Side-chain substitutions in a minibinder against siroheme synthase

The target was siroheme synthase from Methanomicrobia, possibly a single domain of it: MKLYGIGVGPGDPELLTLKAYKILKGVDMIIAPRSSEAKRSRALHTVEKVIKERDCIVVEPVFPMTKDRDTLKLYWNKAREEVLAKGNGCGTAAFITLGDPSMYSTFYRFLEVFNDLVEEVEVIPGVTSFSACTSTAQIPLVEGTEIVSIIPDVKAKNAMRVIESSDSLIFLKPKDLDIIEDMLGNEKAILCVKVGFEDQELISGKVSEIEEPTHYLSTLIVKKGMGTEPQDYLNFGTKSLEVKRRIL

The starting design was a 70-residue minibinder: SNSAEGFSDETKAKFEELDALEEQLGRLWEKHPEMEDDEAMNKKWMEFLNEDLTISEHIAVLQEMIALFQ

Computed backbone of the complex, before any changes:
């Protein structure tokens, strides 16, 4: 079987790459992972109109967010059985993921577990959440020699040292904002919520003024030393966007 | 193959309860799609996505989420 690992971008179907779109129109099976049986795949929602009018097999295996080894073993075995049962006779499959497959996706773990069934692999990049965030906000993430760091957890080993040494910071699914505020409270930031979806929201202000998001599809971008010439980008609101905005 | 093979009867029972609660929550969400925007529900969903929870803690969060539909 040939397996495609496809980044479908942040949510907006118009942010699919042409290559992703073409592959999705032709594959025999779509593998759309979800965190629970209770909730449909967000990546599947992004591509549903692309695949709705064609005959393809869709599988939504559960890959739970847990460190418990017994739970992981159980659910990965269930996912394997589901893929094998429904994928019998399929020559091509696409594993789809929000954003990009290289960015905290289950794709490479899936590839490890299913390696014996896969004869050929092709990986298709996708628009990351932070690229969509900065594009929607119409700000540069980095310029010149500036260094940007991606922080998935402020409590991770070395996160504090990395935060101190970076010019721009991306906090994925930000939590523990008290820790972020202690380090960066006076720095300017943008919180993007559900970027790529119709109900997306942008909130700009100082880190100390930004409330912890209640939605897991959130990205906090912090730019140190804003006010450097020639422009103060975080005060540069866009008037061309139809997005809910709050400038604090 | 049996995905639960090699687990104790107690562990199998917890997995069965987890599955049943997830299916129940899914049916409730389908009947009440407005709950996807509910702030209390979204907060509980973030708690459910916590990797550090035990199976029993995941079950408890699911029960709390189901209760929000009442």
């Amino acid at each position: 079987m040939k397996l495609y690992g496809i980044g479908v971008g942040p949510g907006d179907p118009e942010l699919l790459t042409l290559k992703a779109y073409k592959i999705l129109k032709g594959v025999d099976m779509i593998i759309a992972p979800r965190s629970s049986e209770a909730k449909r795949s967000r990546a599947l929602h992004t591509v549903e109109k692309v695949i709705k009018e064609r005959d393809c097999i869709v599988v939504e295996p559960v890959f739970p967010m847990t460190k418990d080894r017994d739970t992981l073993k159980l659910y990965w075995n269930k996912a394997r059985e589901e893929v094998l049962a429904k994928g019998n006779g399929c020559g091509t499959a696409a594993f789809i993921t929000l954003g990009d497959p290289s960015m905290y996706s289950t794709f490479y773990r899936f590839l490890e577990v299913f390696n014996d069934l896969v004869e050929e692999v092709e990986v298709i990049p996708g628009v990351t959440s932070f690229s969509a965030c900065t594009s929607t906000a119409q700000i540069p993430l980095v310029e010149g020699t500036e260094i940007v760091s991606i922080i998935p957890d402020v409590k991770a080993k070395n996160a504090m040292r990395v935060i101190e040494s970076s010019d721009s910071l991306i906090f994925l699914k930000p939590k523990d904002l008290d820790i972020i505020e202690d380090m960066l409270g006076n720095e300017k930031a943008i919180l993007c919520v559900k970027v790529g979806f119709e109900d997306q929201e942008l909130i700009s202000g100082k880190v100390s003024e930004i409330e912890e998001p209640t939605h897991y599809l959130s990205t906090l971008i912090v730019k140190k030393g804003m006010g450097t010439e020639p422009q103060d980008y975080l005060n540069f609101g866009t008037k061309s966007l139809e997005v809910k905005r709050r400038i604090l | 193959s049996n995905s639960a093979e090699g687990f104790s009867d107690e562990t199998k029972a917890k997995f069965e309860e987890l599955d049943a609660l997830e299916e129940q929550l899914g049916r409730l969400w389908e009947k009440h799609p407005e709950m996807e925007d509910d702030e209390a529900m979204n907060k509980k969903w973030m708690e459910f996505l916590n990797e550090d929870l035990t199976i029993s803690e995941h079950i408890a969060v699911l029960q709390e989420m189901i209760a929000l539909f009442q």

The site combined a target helix, carrying Asp70, Leu74, Tyr75 and Lys78, with loops around Ser36 to Lys39, Met65 to Lys67 and Thr214 to Tyr216. The binder's first helix lay across the target helix and the Ser36 loop, while its third helix and the loop after it together reached all three loops. All structures and outcomes here were computed rather than measured, so real binding may differ. Each step made one substitution in the running best, initially the starting design.

The first step was Leu18Phe, in the binder's first helix, where leucine rested against target Tyr75. The substitution seemed to leave predicted affinity where it was, and leucine stayed. Phenylalanine met the same tyrosine, suggesting that a larger hydrophobic group added little here.

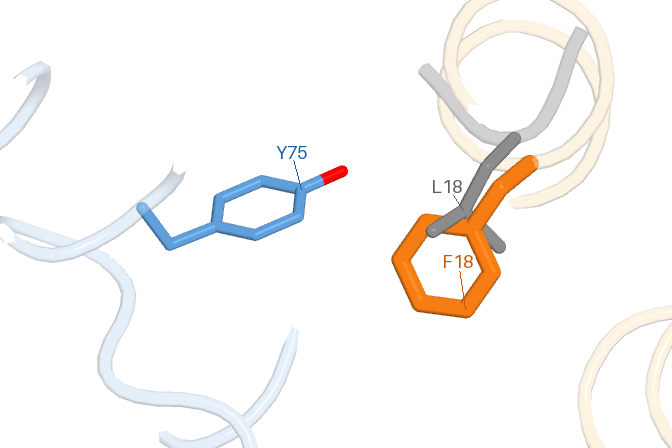
Leu18Phe beside target Tyr75, with the old side chain in gray, the new one in orange and the target in blue. The close-ups each come from a single predicted structure, whose polar contacts are dashed; a bond that most other predictions lack is treated as absent in the text.

Next came Phe7Val, in the binder's N-terminal loop, where the ring touched target Asp70 and Leu74. With valine built in, the binder was predicted to be a tighter partner, and this became the running best. Valine kept both contacts and added target Lys73. A compact side chain may have let the loop settle more comfortably against the target helix.

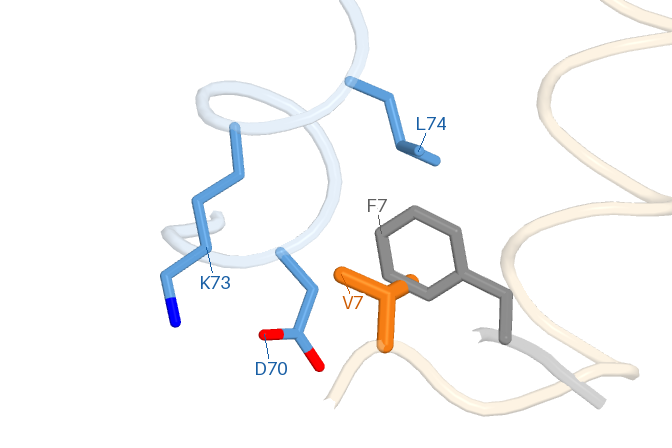
Phe7Val with target Asp70, Lys73 and Leu74.

Asn42Asp altered a third-helix residue that only grazed target Lys39, Thr214 and His215. The prediction flagged it as probably neutral for affinity, and it was not kept. Aspartate packed against Thr214 but formed no salt bridge with Lys39, so the added charge apparently found no useful partner.

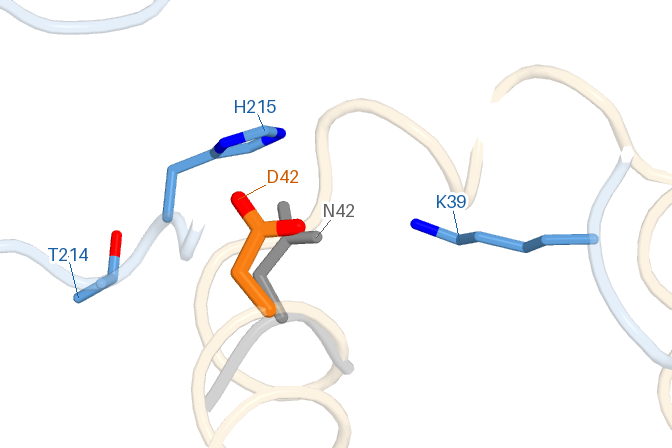
Asn42Asp with target Lys39, Thr214 and His215.

Ser3Leu changed the N-terminal loop at a serine that scarcely reached target Lys73. Predicted binding improved, and the substitution was carried forward. Leucine lay against target Trp76, Asn77 and Arg80, and its backbone hydrogen-bonded to Asn77, which binder Ala4 now touched as well. This new anchor probably outweighed the loss of a hydrogen bond from binder His58 to the backbone of target Met65.

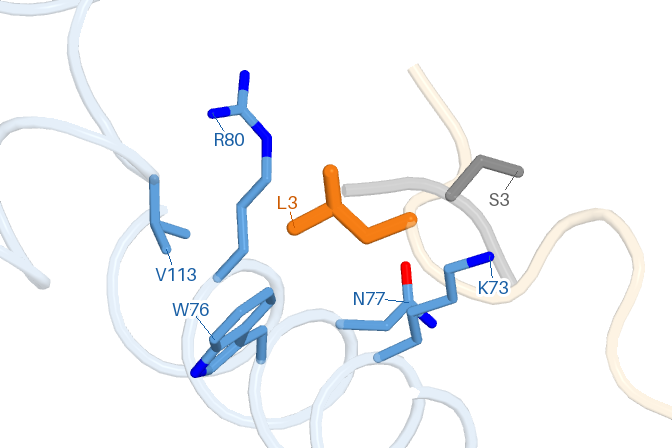
Ser3Leu among target Lys73, Trp76, Asn77, Arg80 and Val113.

Leu49Glu replaced a third-helix leucine that sat against target Met65 and Tyr216. Compared with the running best, the variant was predicted to bind worse, and it was set aside. Glutamate still touched Met65 and gained a hydrogen bond to target Ser35, but left Tyr216. Binder Trp29 also lost target Ala38 and Lys39, and binder Met46 lost target His215. The hydrogen bond likely could not repay the lost packing and the cost of drawing a carboxylate out of water.

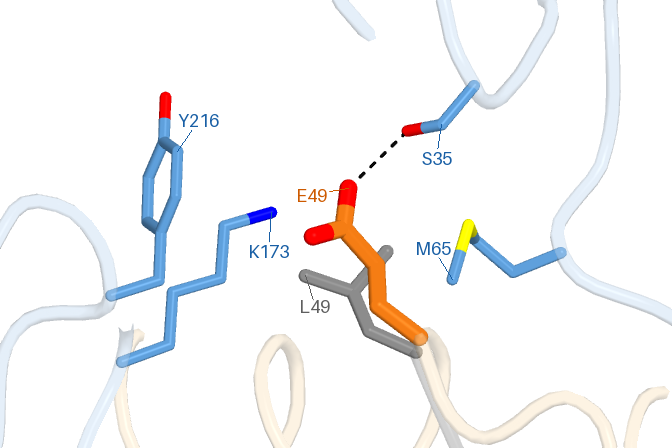
Leu49Glu with target Ser35, Met65, Lys173 and Tyr216.

Glu51Tyr lay in the loop after the third helix, where glutamate ran along target Met65, Thr66 and Lys67 and shared a backbone-to-backbone hydrogen bond with Lys67. It appeared to leave modelled affinity lower, so glutamate remained. Tyrosine preserved all those contacts, which therefore did not explain the result. Losing a negative charge near Lys67 may have mattered, as may the loss of a hydrogen bond between binder Glu22 and the backbone of target Glu37.

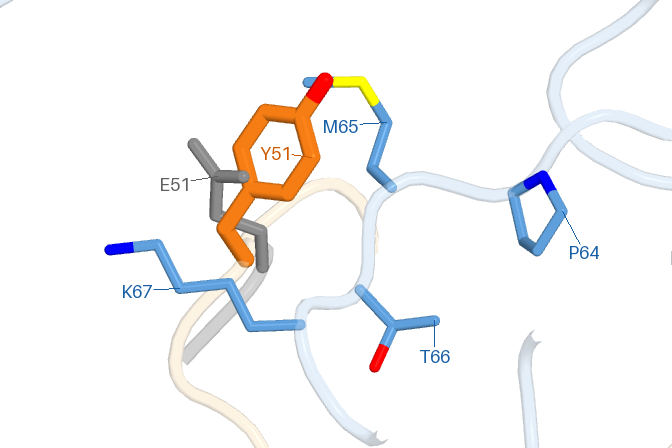
Glu51Tyr alongside target Pro64, Met65, Thr66 and Lys67.

Gly26Phe added a side chain to the first helix, where glycine had only brushed target Ala38. With this substitution the binder was expected to be a looser partner, and glycine was retained. The ring reached target Ala38 and Arg40, so more contact did not mean a better design. Its bulk may have been awkward beside this loop, although the contacts gave no clear cause.

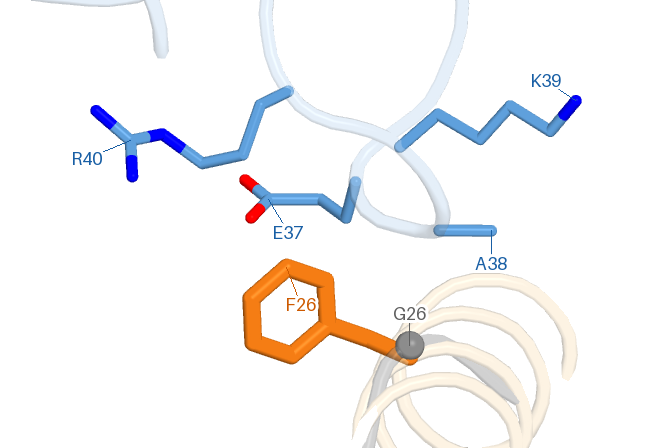
Gly26Phe with target Glu37, Ala38, Lys39 and Arg40.

Asp19Leu removed a first-helix aspartate that formed a salt bridge with target Lys78 but also sat near the negative charge of target Glu37. The prediction pointed to an affinity gain, and the variant became the running best. Leucine packed against target Tyr75 and Lys78, and in this model binder Glu23 was no longer close to Glu37 either. Reduced repulsion and added nonpolar contact were plausibly worth more than the salt bridge.

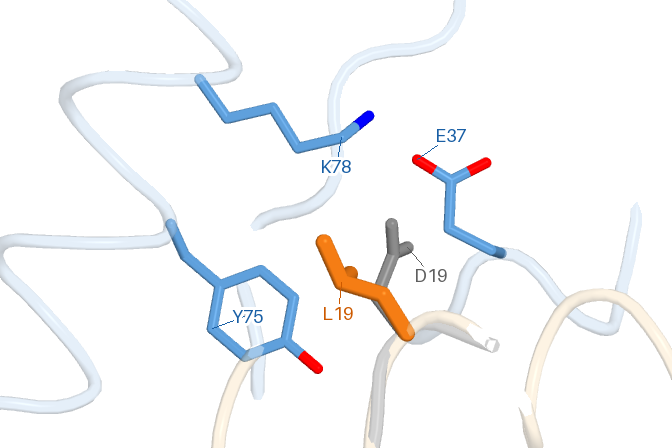
Asp19Leu with target Glu37, Tyr75 and Lys78.

Leu18Arg returned to the binder leucine that leaned on target Tyr75. Computed binding improved, and arginine joined the running best. It kept the packing on Tyr75 and added a hydrogen bond to it, while binder Phe48 regained a contact with target Ser36. Arginine has a nonpolar stem and a hydrogen-donating tip, which probably suited a tyrosine better than a purely hydrophobic side chain did.

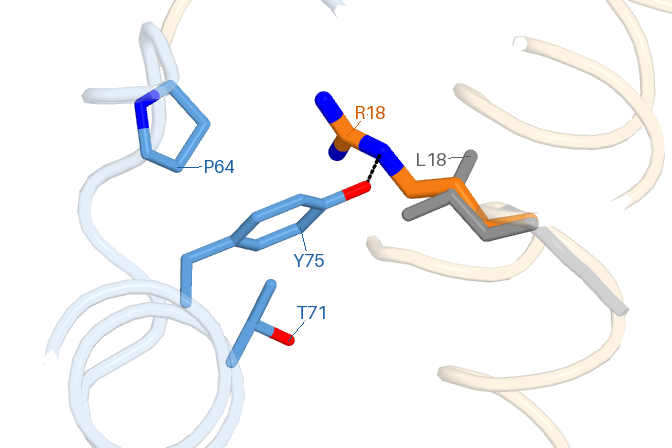
Leu18Arg near target Pro64, Thr71 and Tyr75.

Leu25Tyr, farther along the first helix, replaced a leucine in contact with target Ala38. Set against the running best, its predicted binding was judged far worse, and it was dropped. Tyrosine touched both Ala38 and target Lys39, but the surroundings rearranged. Binder Trp29 lost Ala38, binder Trp45 traded target Ser36 for Ala38, and binder Glu36 gained a hydrogen bond to target His215. The larger ring likely disturbed a close fit around the target loop.

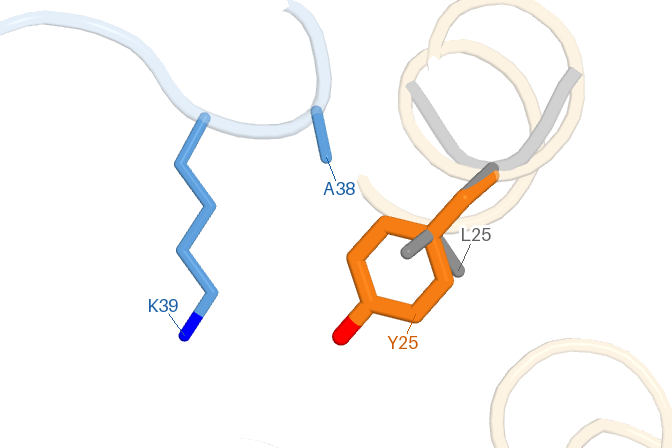
Leu25Tyr beside target Ala38 and Lys39.

Leu25Arg put a long, charged side chain in place of that same leucine against target Ala38. This seemed to leave predicted affinity much lower too, and leucine stayed. Arginine still touched Ala38, but binder Glu22 lost its hydrogen bond to target Ser36. Together, the two variants suggested that this position had little tolerance for larger, more polar side chains.

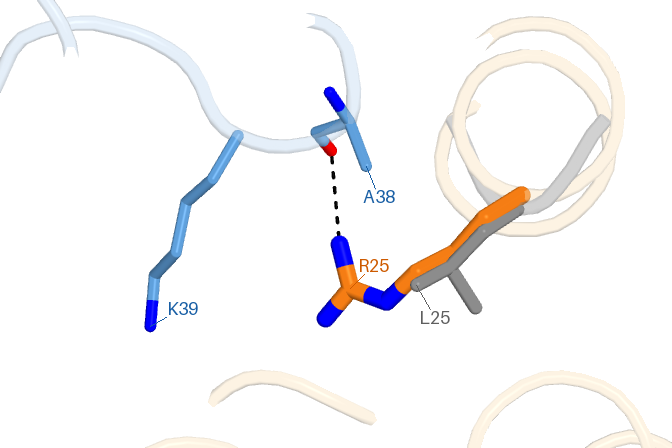
Leu25Arg beside target Ala38 and Lys39.

Ala4Thr changed the N-terminal loop residue that rested on target Asn77. With threonine in place, the binder was predicted to be an essentially unchanged partner, so alanine was kept. Threonine reached target Leu74 as well as Asn77, while the backbone of binder Leu3 lost its hydrogen bond to Asn77. The gain and the loss may have cancelled.

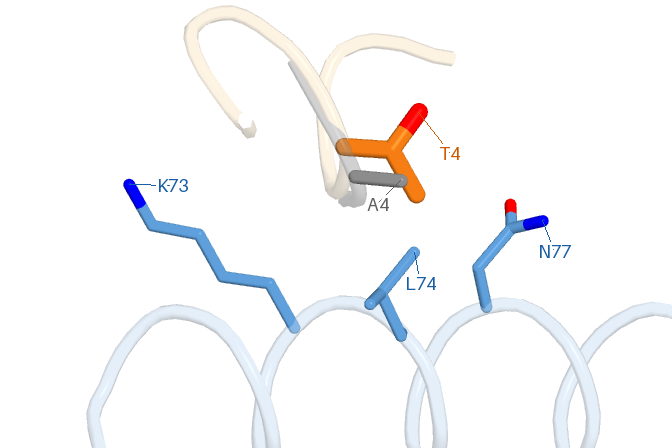
Ala4Thr with target Lys73, Leu74 and Asn77.

Arg18Phe exchanged the binder arginine that both packed against target Tyr75 and hydrogen-bonded to it. The prediction flagged a large affinity loss, and arginine remained. Phenylalanine kept the packing but could not make the hydrogen bond, and binder Lys12 lost contact with target Leu74. Phenylalanine had matched leucine in the first step, but here it displaced a residue whose polar tip apparently contributed more. A substitution's effect depends on what it replaces.

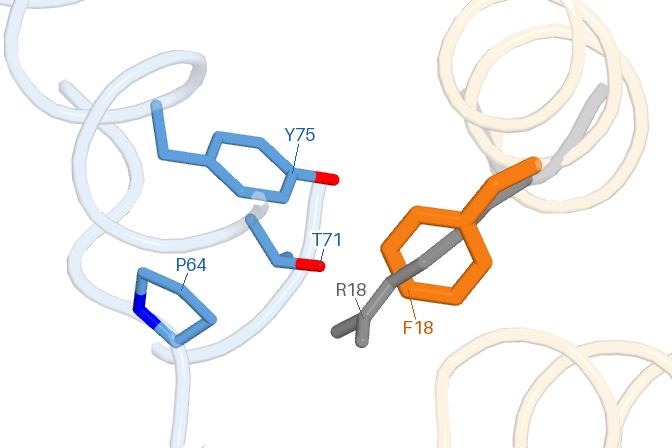
Arg18Phe near target Pro64, Thr71 and Tyr75.

Leu19Val shortened the first-helix side chain lying on target Tyr75 and Lys78. Modelled binding held about level, and the running best kept leucine. Valine touched only Tyr75, but binder Phe15 picked up Lys78 and binder Glu23 met target Glu37. Neighbours seemed able to compensate, and being nonpolar rather than acidic may have mattered more here than exact size.

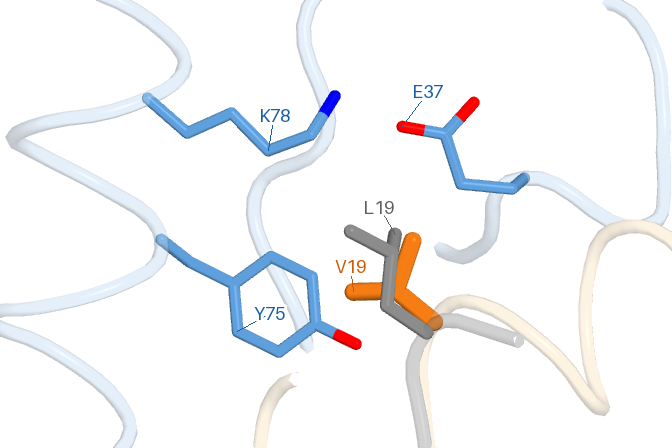
Leu19Val with target Glu37, Tyr75 and Lys78.

Phe48Asn replaced a third-helix ring that sat against target Ser36. Weighed against the running best, the variant was computed to bind worse and was not taken forward. Asparagine left Ser36 and made only glancing contact with target Met65, and binder Glu22 lost its hydrogen bond to the backbone of target Glu37. The ring probably helped seat this target loop against the binder.

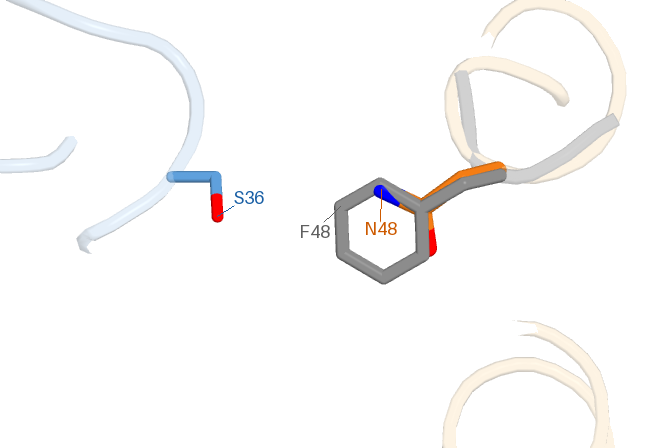
Phe48Asn beside target Ser36.

Thr11Ile altered a first-helix threonine at the fringe of target Asp70 and Leu74. It appeared to leave predicted affinity about where it was, and threonine stayed. Isoleucine hardly reached those residues either, so its extra hydrophobic surface presumably went unused.

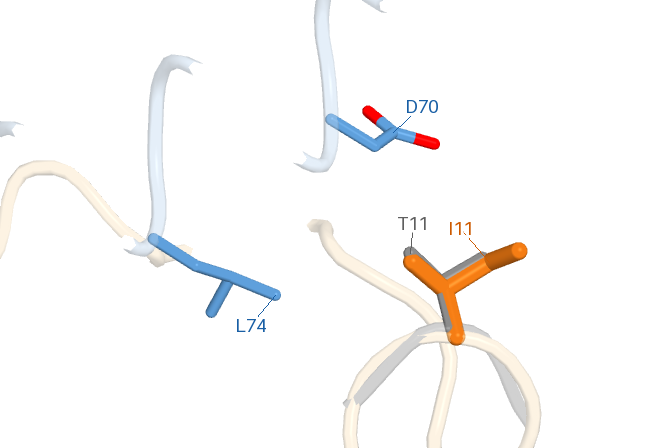
Thr11Ile with target Asp70 and Leu74.

The best design overall carried Ser3Leu/Phe7Val/Leu18Arg/Asp19Leu. It was predicted to bind far better than the start, and its interface was modelled with confidence.

Its sequence was: SNLAEGVSDETKAKFEERLALEEQLGRLWEKHPEMEDDEAMNKKWMEFLNEDLTISEHIAVLQEMIALFQ

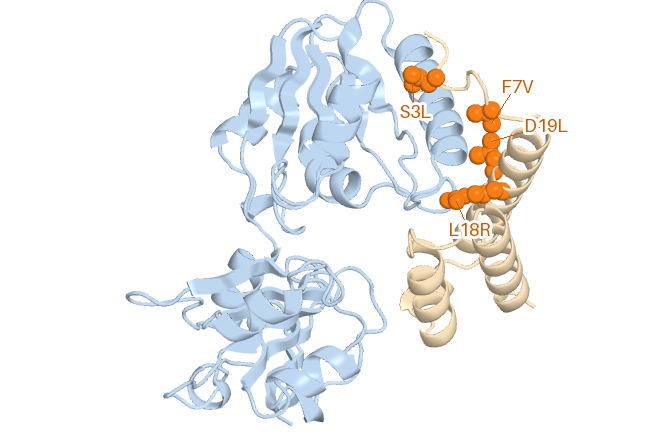
The whole final complex, with the target in pale blue, the binder in pale orange and the side chains of Ser3Leu/Phe7Val/Leu18Arg/Asp19Leu as orange spheres.

Along the target helix, the predictions favored aliphatic packing plus a well-placed hydrogen bond donor. That meant leucine at binder position 3 against target Trp76, Asn77 and Arg80, and compact valine at position 7 against target Asp70, Lys73 and Leu74. Target Tyr75 was best served by arginine at binder position 18 and a nonpolar residue, leucine or valine, at position 19. The substitutions tried at binder positions 4, 11 and 42 made little predicted difference.

At the target loops, the predictions favored keeping binder Leu25 against target Ala38, Phe48 against target Ser36, Leu49 against target Tyr216 and Glu51 along target Met65 to Lys67. Binder Glu22, Trp29 and Trp45 were never substituted, but their hydrogen bonds or packing at the Ser36 loop were disturbed in several poorer variants and looked worth preserving. The choices to avoid were larger, more polar side chains at binder position 25, a bulky ring at 26, tyrosine at 51, a small polar residue at 48, an acid at 19 or 49, and giving up the hydrogen bond donor at 18.